# A helical minibinder against a bacterial GAF domain

The starting design was a 63-residue minibinder that laid two helices against a bacterial GAF domain-containing protein. Nothing was tested at the bench: all structures and effects on binding are model predictions.

Target sequence: MFHVDTYNGTKEQQYEQVLTQLEALLTGEEDQIANLANAAALLHFFLAEVNWVGFYIWKEEQLVLGPFQGLPACVRIPKGKGVCGTAIEKRETMRIANVHEFPGHIACDANSQSEIVIPMYKDKLIFGVLDIDSPITNRFDEVDERYLKQFADIVQSHL

Starting binder: SSSSSSSSSRRRRRRRRLRKIFFRAARILAKALKELGVSPQTTRQIVLPFLEKAQAILQRLAQ

Modelled complex:
């Protein structure tokens, strides 16, 4: 049913294709775990030079590991700790060029060098984060940030 | 350079707004089909062609 072909065009055009694929993938499915799992898989397939794509879900005053693609990760991250915890505390997208220069970094994967974390909401309440790691520094630029925020917006619209 | 940046920003914002409209329309249609008792599979069959056309329009705007 769902087929993923090679993406065409500029970086922006390719992201536009992914956003449409995401909306299609989530159409008609109501199960939150299924939708998060498919979103992580689609994004991990699309992004080159990325070793982890996944979600952490806000539960009981901490981030708890949700659906993801990559190696096993930290199961729980306290508010304010690491890039993910800081994103929740500040309610801001955190785009980190070098995780080893980030104060309080939590090294869930020793191979990670750069990271982008995007907070997600449901009905104005913190839902969790979309977290993406790369084994190279400065992997994520302004275009990535703009489109990954839109990716997260689409996912949260289906929560 | 500032003129070019400003023009590029306006085009990106317009494209983002249009995508949001298309996707919201798709969600409204999907919800209506569900309320009529249409299966998720058939809902996708109806909604996905609309999304394909919308994507083609958005692609032209990204050039």
């Amino acid at each position: 049913m769902f087929h993923v072909d090679t993406y065409n065009g500029t970086k922006e055009q390719q992201y536009e294709q992914v956003l449409t694929q995401l909306e299609a993938l989530l159409t008609g499915e109501e199960d939150q775990i299924a939708n998060l799992a498919n979103a992580a898989a689609l994004l991990h397939f699309f992004l080159a030079e990325v070793n982890w794509v996944g979600f952490y879900i806000w539960k009981e005053e901490q981030l708890v590991l949700g659906p993801f693609q990559g190696l096993p990760a930290c199961v729980r991250i306290p508010k304010g700790k690491g890039v993910c915890g800081t994103a929740i505390e500040k309610r801001e997208t955190m785009r980190i060029a070098n995780v080893h220069e980030f104060p309080g970094h939590i090294a869930c994967d020793a191979n990670s060098q750069s990271e982008i974390v995007i907070p997600m909401y449901k009905d104005k309440l913190i839902f969790g984060v979309l977290d993406i790691d790369s084994p190279i520094t400065n992997r994520f630029d302004e275009v990535d940030e703009r489109y990954l925020k839109q990716f997260a917006d689409i996912v949260q619209s289906h929560l | 350079s500032s003129s070019s940046s400003s023009s590029s920003s306006r085009r990106r914002r317009r494209r983002r707004r249009l995508r949001k409209i298309f996707f919201r329309a798709a969600r409204i249609l999907a919800k209506a089909l569900k309320e009529l008792g249409v299966s998720p599979q058939t809902t996708r069959q109806i909604v996905l062609p609309f999304l394909e056309k919308a994507q083609a329009i958005l692609q032209r705007l990204a050039q």

On the binder's first helix, R15, R19, R27 and K34 formed salt bridges along an acidic stretch of the target: E12, E16, E23 and E30. Binder F23 lay against target L19, T20, E23 and I154. From the second helix, V47, L48 and L51 covered target E23, A24 and T27, while R44 hydrogen-bonded to the T27 backbone. Each variant was built on, and compared with, the working design, meaning the best one so far.

## R12G and R16I

The short version for R12G and R16I: essentially no change in predicted binding. Binder R12 had rested against target R146, and glycine removed both the contact and the like-charge pairing, effects that may have cancelled. Isoleucine at 16 leaned on target Q150, as arginine had. The starting design stayed in place.

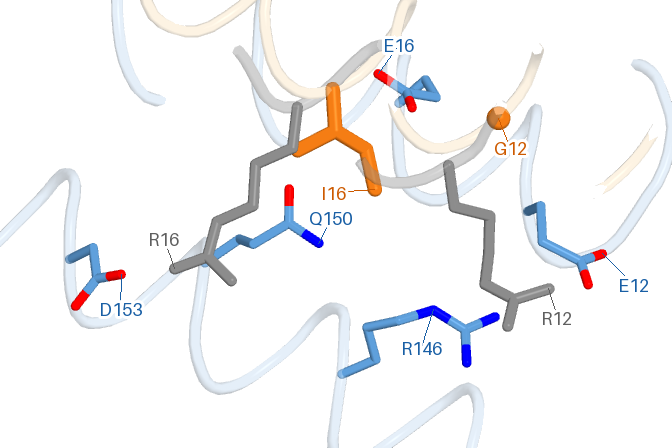
R16I and R12G near target E16, R146 and Q150, with old side chains gray, new ones orange and target residues blue. Each close-up shows one of several predicted models, with close polar atoms joined by dashes; only those that persist from model to model count as bonds in the text.

## R16Q, R27A, K34R and V47I

Predicted affinity following R16Q, R27A, K34R and V47I turned out far lower, and the variant could not be placed reliably. Binder R27 had paired with target E23 and hydrogen-bonded to H158, neither of which alanine can do. That loss seemed the likeliest cause, although the milder substitutions, facing target Q150, E30 and T27, could have contributed.

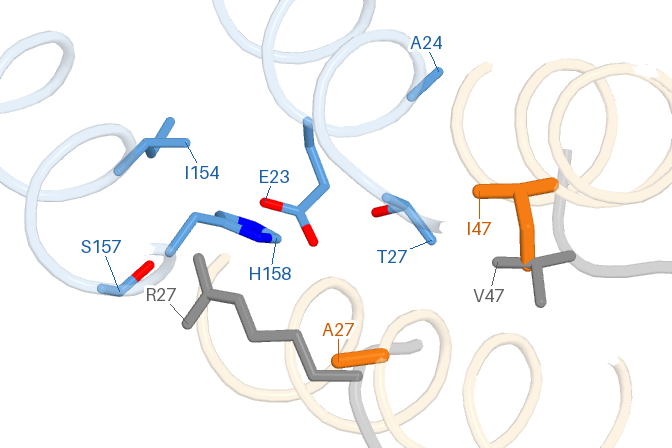
R27A and V47I beside target E23, A24, T27 and H158.

## R15P and R27F

With R15P and R27F in place, predicted binding fell steeply, leaving no trustworthy pose. The binder gave up the charges that had paired with target E12, E16 and E23. Phenylalanine offers bulk without polar bonding, and proline, lacking a backbone NH, may also have disrupted the first helix.

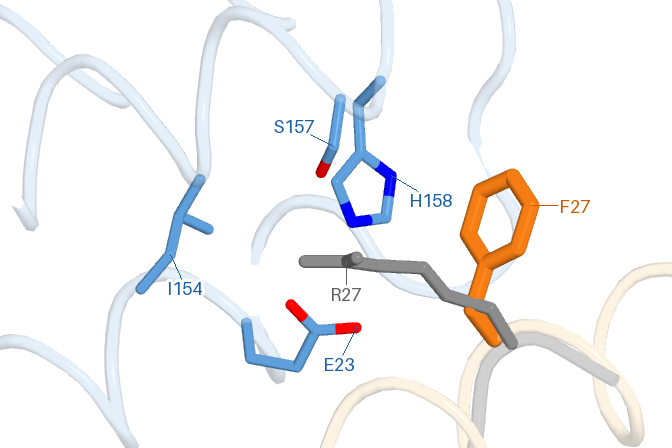
R27F among target E23, I154, S157 and H158.

## F23Q, R44I, L48N and Q59R

The short version for F23Q, R44I, L48N and Q59R: much worse modelled binding, with an uncertain pose. Polar amides replaced the binder's ring on target I154 and its leucine on A24 and T27, probably weakening the nonpolar packing. Isoleucine could not reproduce R44's hydrogen bond, and Q59's bond to the target Q13 backbone was also at risk.

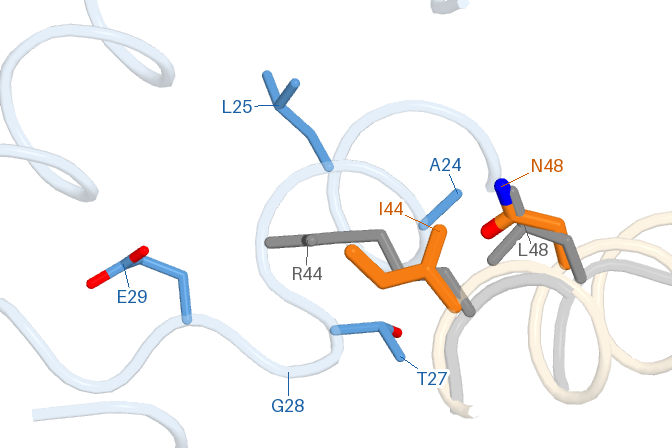
R44I and L48N near target A24, L25 and T27, with the variant laid onto the earlier pose.

## R15L, R19E and R27Q

Modelled affinity following R15L, R19E and R27Q came out much lower, and no convincing complex emerged. All three binder arginines had been paired with target glutamates. Besides neutralizing positions 15 and 27, the variant put an acid where R19 had met target E16, plausibly turning attraction into repulsion.

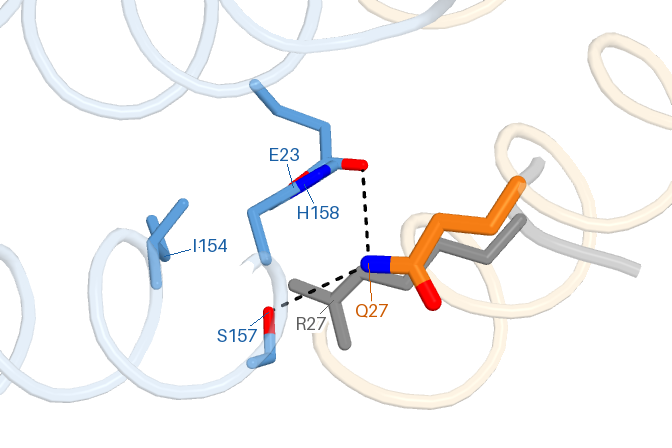
R27Q beside target E23, S157 and H158.

## R19N, L51D and L58K

With R19N, L51D and L58K in place, expected binding dropped sharply and the placement became unreliable. Asparagine lacks the charge and reach that let binder R19 engage target E16 and Q150. Aspartate at 51 replaced a leucine lying on target E23 and A24, presumably a poor place for negative charge. Binder L58 had only grazed target E16.

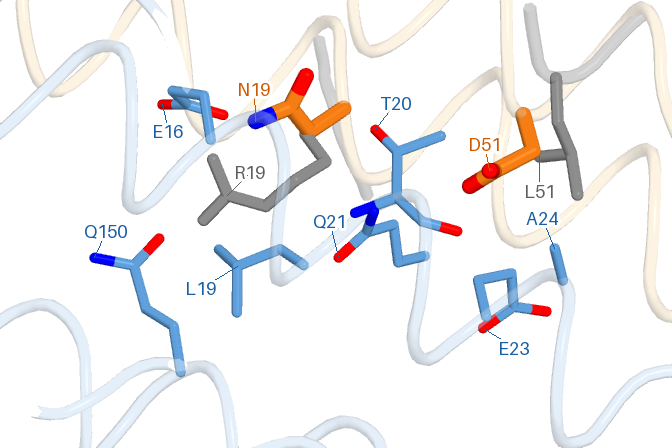
R19N and L51D near target E16, E23, A24 and Q150, with the variant superposed on the earlier pose.

## P40L and L58I

The short version for P40L and L58I: better predicted binding. Leucine at 40 settled against target G28, which proline had only brushed, while I58 made no lasting contact. Elsewhere, binder R27 gained a hydrogen bond to target S157 and V47 met A24, although R19 and F23 left target L19 and K34 kept only its salt bridge to E30. Closer coverage of the loop may have helped, but neither substitution was tried alone. This became the working design.

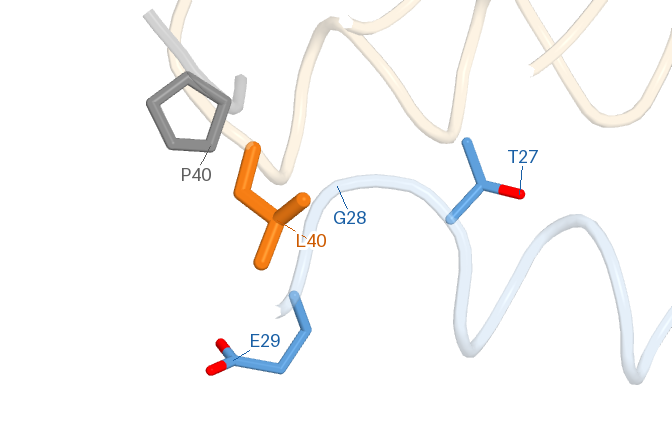
P40L beside target T27, G28 and E29.

## R27K, A30Q and Q41E

Predicted affinity following R27K, A30Q and Q41E proved far lower, with no dependable pose. Lysine kept the charge but lacks the broad guanidinium group with which binder R27 could span target E23, S157 and H158. Binder A30 and Q41 had only skimmed target T27 and M1, though added bulk or charge there might also have hurt.

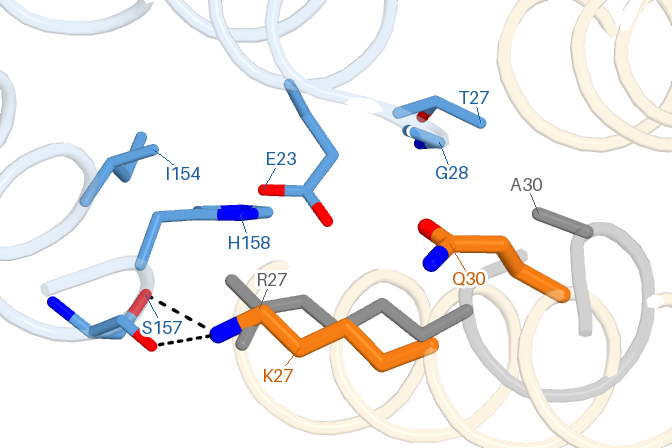
R27K and A30Q near target E23, T27, S157 and H158.

## R27E, L51A and Q59R

With R27E, L51A and Q59R in place, computed binding declined steeply, and the binder found no clear position. Glutamate at 27 would face target E23 with the same charge, and alanine at 51 would cover less of E23 and A24. Either could have been costly, as could changing Q59, which had rested on target Q13.

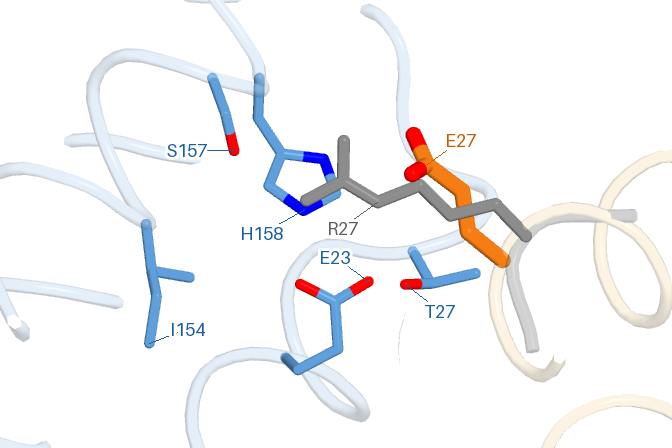
R27E near target E23, S157 and H158, with the variant overlaid on the earlier pose.

## L51I, E52M and Q55R

The short version for L51I, E52M and Q55R: binding was predicted to be far weaker, without a credible pose. Isoleucine branches nearer the backbone than leucine and may have fitted target E23 and A24 poorly. Binder E52 had scarcely reached target T20, and Q55 had lain against E16, where arginine might seem welcome. The earlier contacts offered no clear explanation.

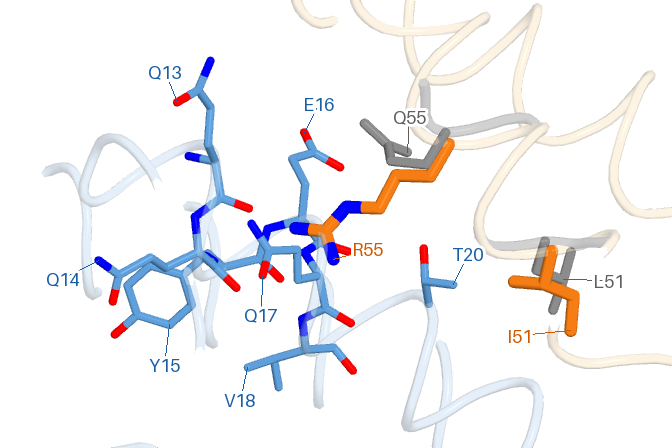
Q55R and L51I with target Q13, E16, Q17 and T20, the variant laid onto the earlier pose.

## R16V, A26G and E52Q

Modelled affinity following R16V, A26G and E52Q turned out higher. Valine at 16 loosened the contact with target Q150, positions 26 and 52 stayed marginal to target T27 and T20, and binder L48 picked up T20. Removing an acid near an acidic surface may have helped, but the contacts explained little. All three substitutions were carried forward.

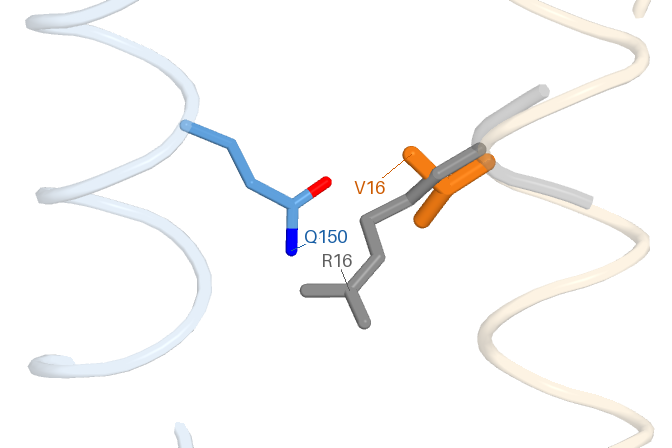
R16V beside target Q150.

## L36A, R44Q, A54G and A62V

With L36A, R44Q, A54G and A62V in place, predicted binding rose. By then, binder R44 had been resting on target L25 and hydrogen-bonding to its backbone. Glutamine bonded to the backbones of both L25 and T27, suggesting that a shorter amide suited this spot. The other positions made no persistent target contact before or after, though indirect effects remained possible. All four entered the working design.

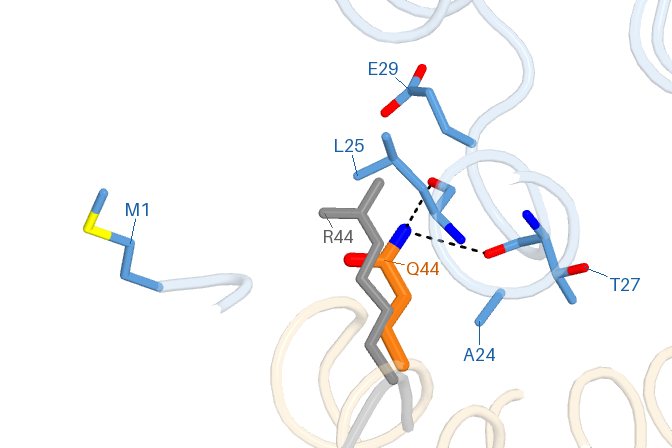
R44Q near target A24, L25, T27 and E29.

## R19V, R27K and K34R

The short version for R19V, R27K and K34R: much poorer computed binding, with the pose in doubt. Valine could make neither R19's salt bridge to target E16 nor its hydrogen bond to Q150. The other substitutions preserved charge opposite target E23 and E30, but lysine at 27 again may have supported fewer hydrogen bonds.

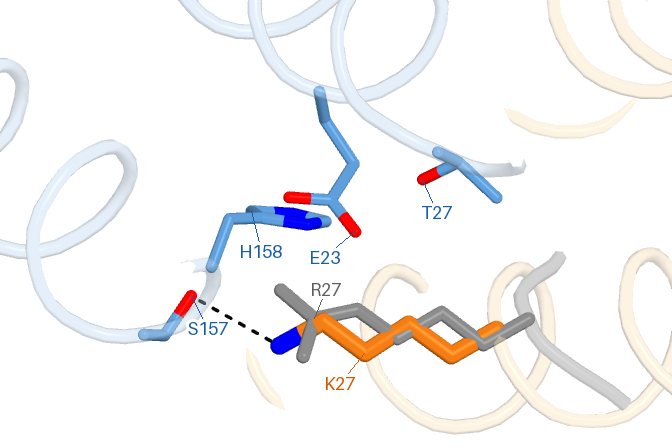
R27K with target E23, T27, S157 and H158.

## R19D and L40N

Expected affinity following R19D and L40N was far lower. Binder N40 stayed against target G28 and added hydrogen bonds to its backbone and to E29. Binder R15 now paired with target E16, and Q55 bonded to that residue's backbone. D19, however, lost its hold on the target altogether. The new bonds apparently could not offset trading arginine for an acid near E16, though losing L40 may also have mattered.

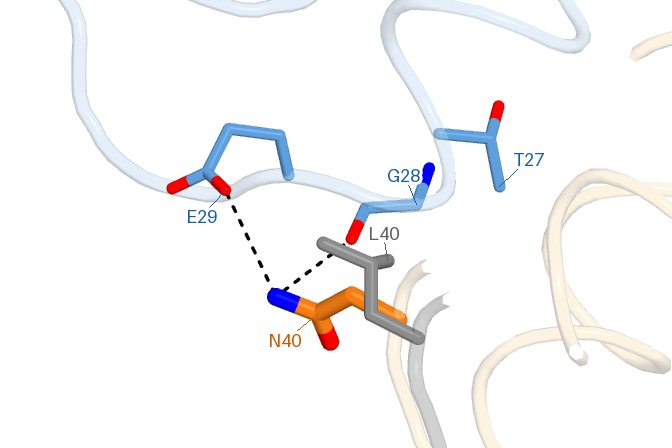
L40N against target T27, G28 and E29.

## R12N, Q44V and Q52N

With R12N, Q44V and Q52N in place, predicted binding fell a long way. Binder N12 touched target R146 without the like charge, and N52 gained a hydrogen bond to target T20, both seemingly harmless changes. V44 lay against target F2 and A24 but gave up the backbone bonds to L25 and T27, the most plausible source of the loss.

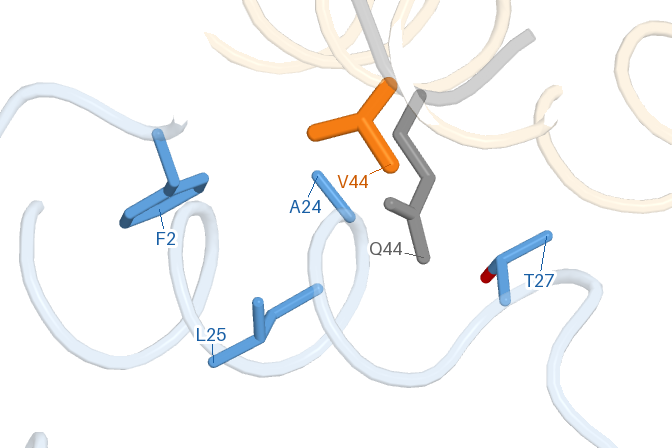
Q44V among target F2, A24, L25 and T27.

## S3D, S7P and K53A

The short version for S3D, S7P and K53A: little change in expected binding. None of these binder positions held a contact with the target before or after, which fitted the result. The working design was retained.

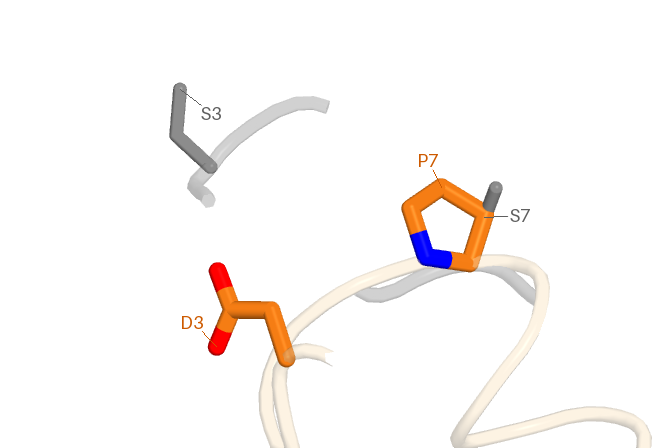
S3D and S7P, with the old binder laid onto the new pose and no target residue close enough to draw.

## The resulting design

The best design carried P40L and L58I, then R16V, A26G and E52Q, and finally L36A, R44Q, A54G and A62V. It was predicted to bind far better than the start, with a confidently modelled interface.

Final binder: SSSSSSSSSRRRRRRVRLRKIFFRAGRILAKALKEAGVSLQTTQQIVLPFLQKGQAIIQRLVQ

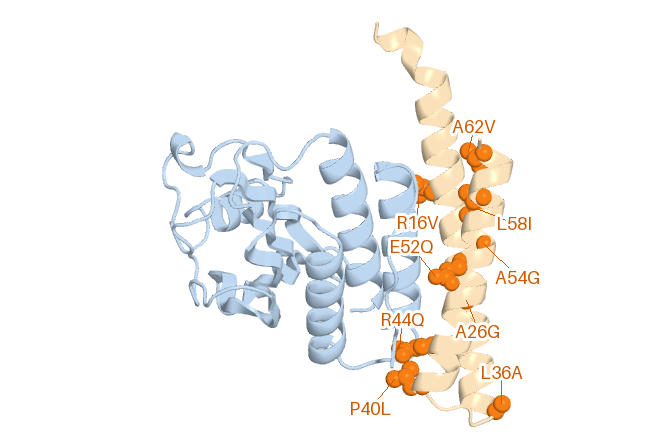
The final complex, with the target pale blue, the binder pale orange and side chains differing from the start as orange spheres.

## What this target wants

Because substitutions always came in groups, preferences at single positions remain inferences. The predictions favored long, basic binder side chains along the target's acidic stretch: R19 for E16 and Q150, R27 for E23, S157 and H158, and K34 for E30. Every variant that replaced R19 or R27 fared far worse, even with lysine at 27.

They also favored nonpolar packing, with binder F23 on target T20, E23 and I154, and V47, L48 and L51 around target A24. At the loop, the preferred design had leucine at 40 against target G28 and glutamine at 44 bonding to the L25 and T27 backbones. Binder positions 12 and 16 were more forgiving.

On these predictions, a binder should avoid acids at 19, 27 and 51, polar replacements for F23 and L48, a smaller or β-branched residue at 51, and a nonpolar side chain at 44.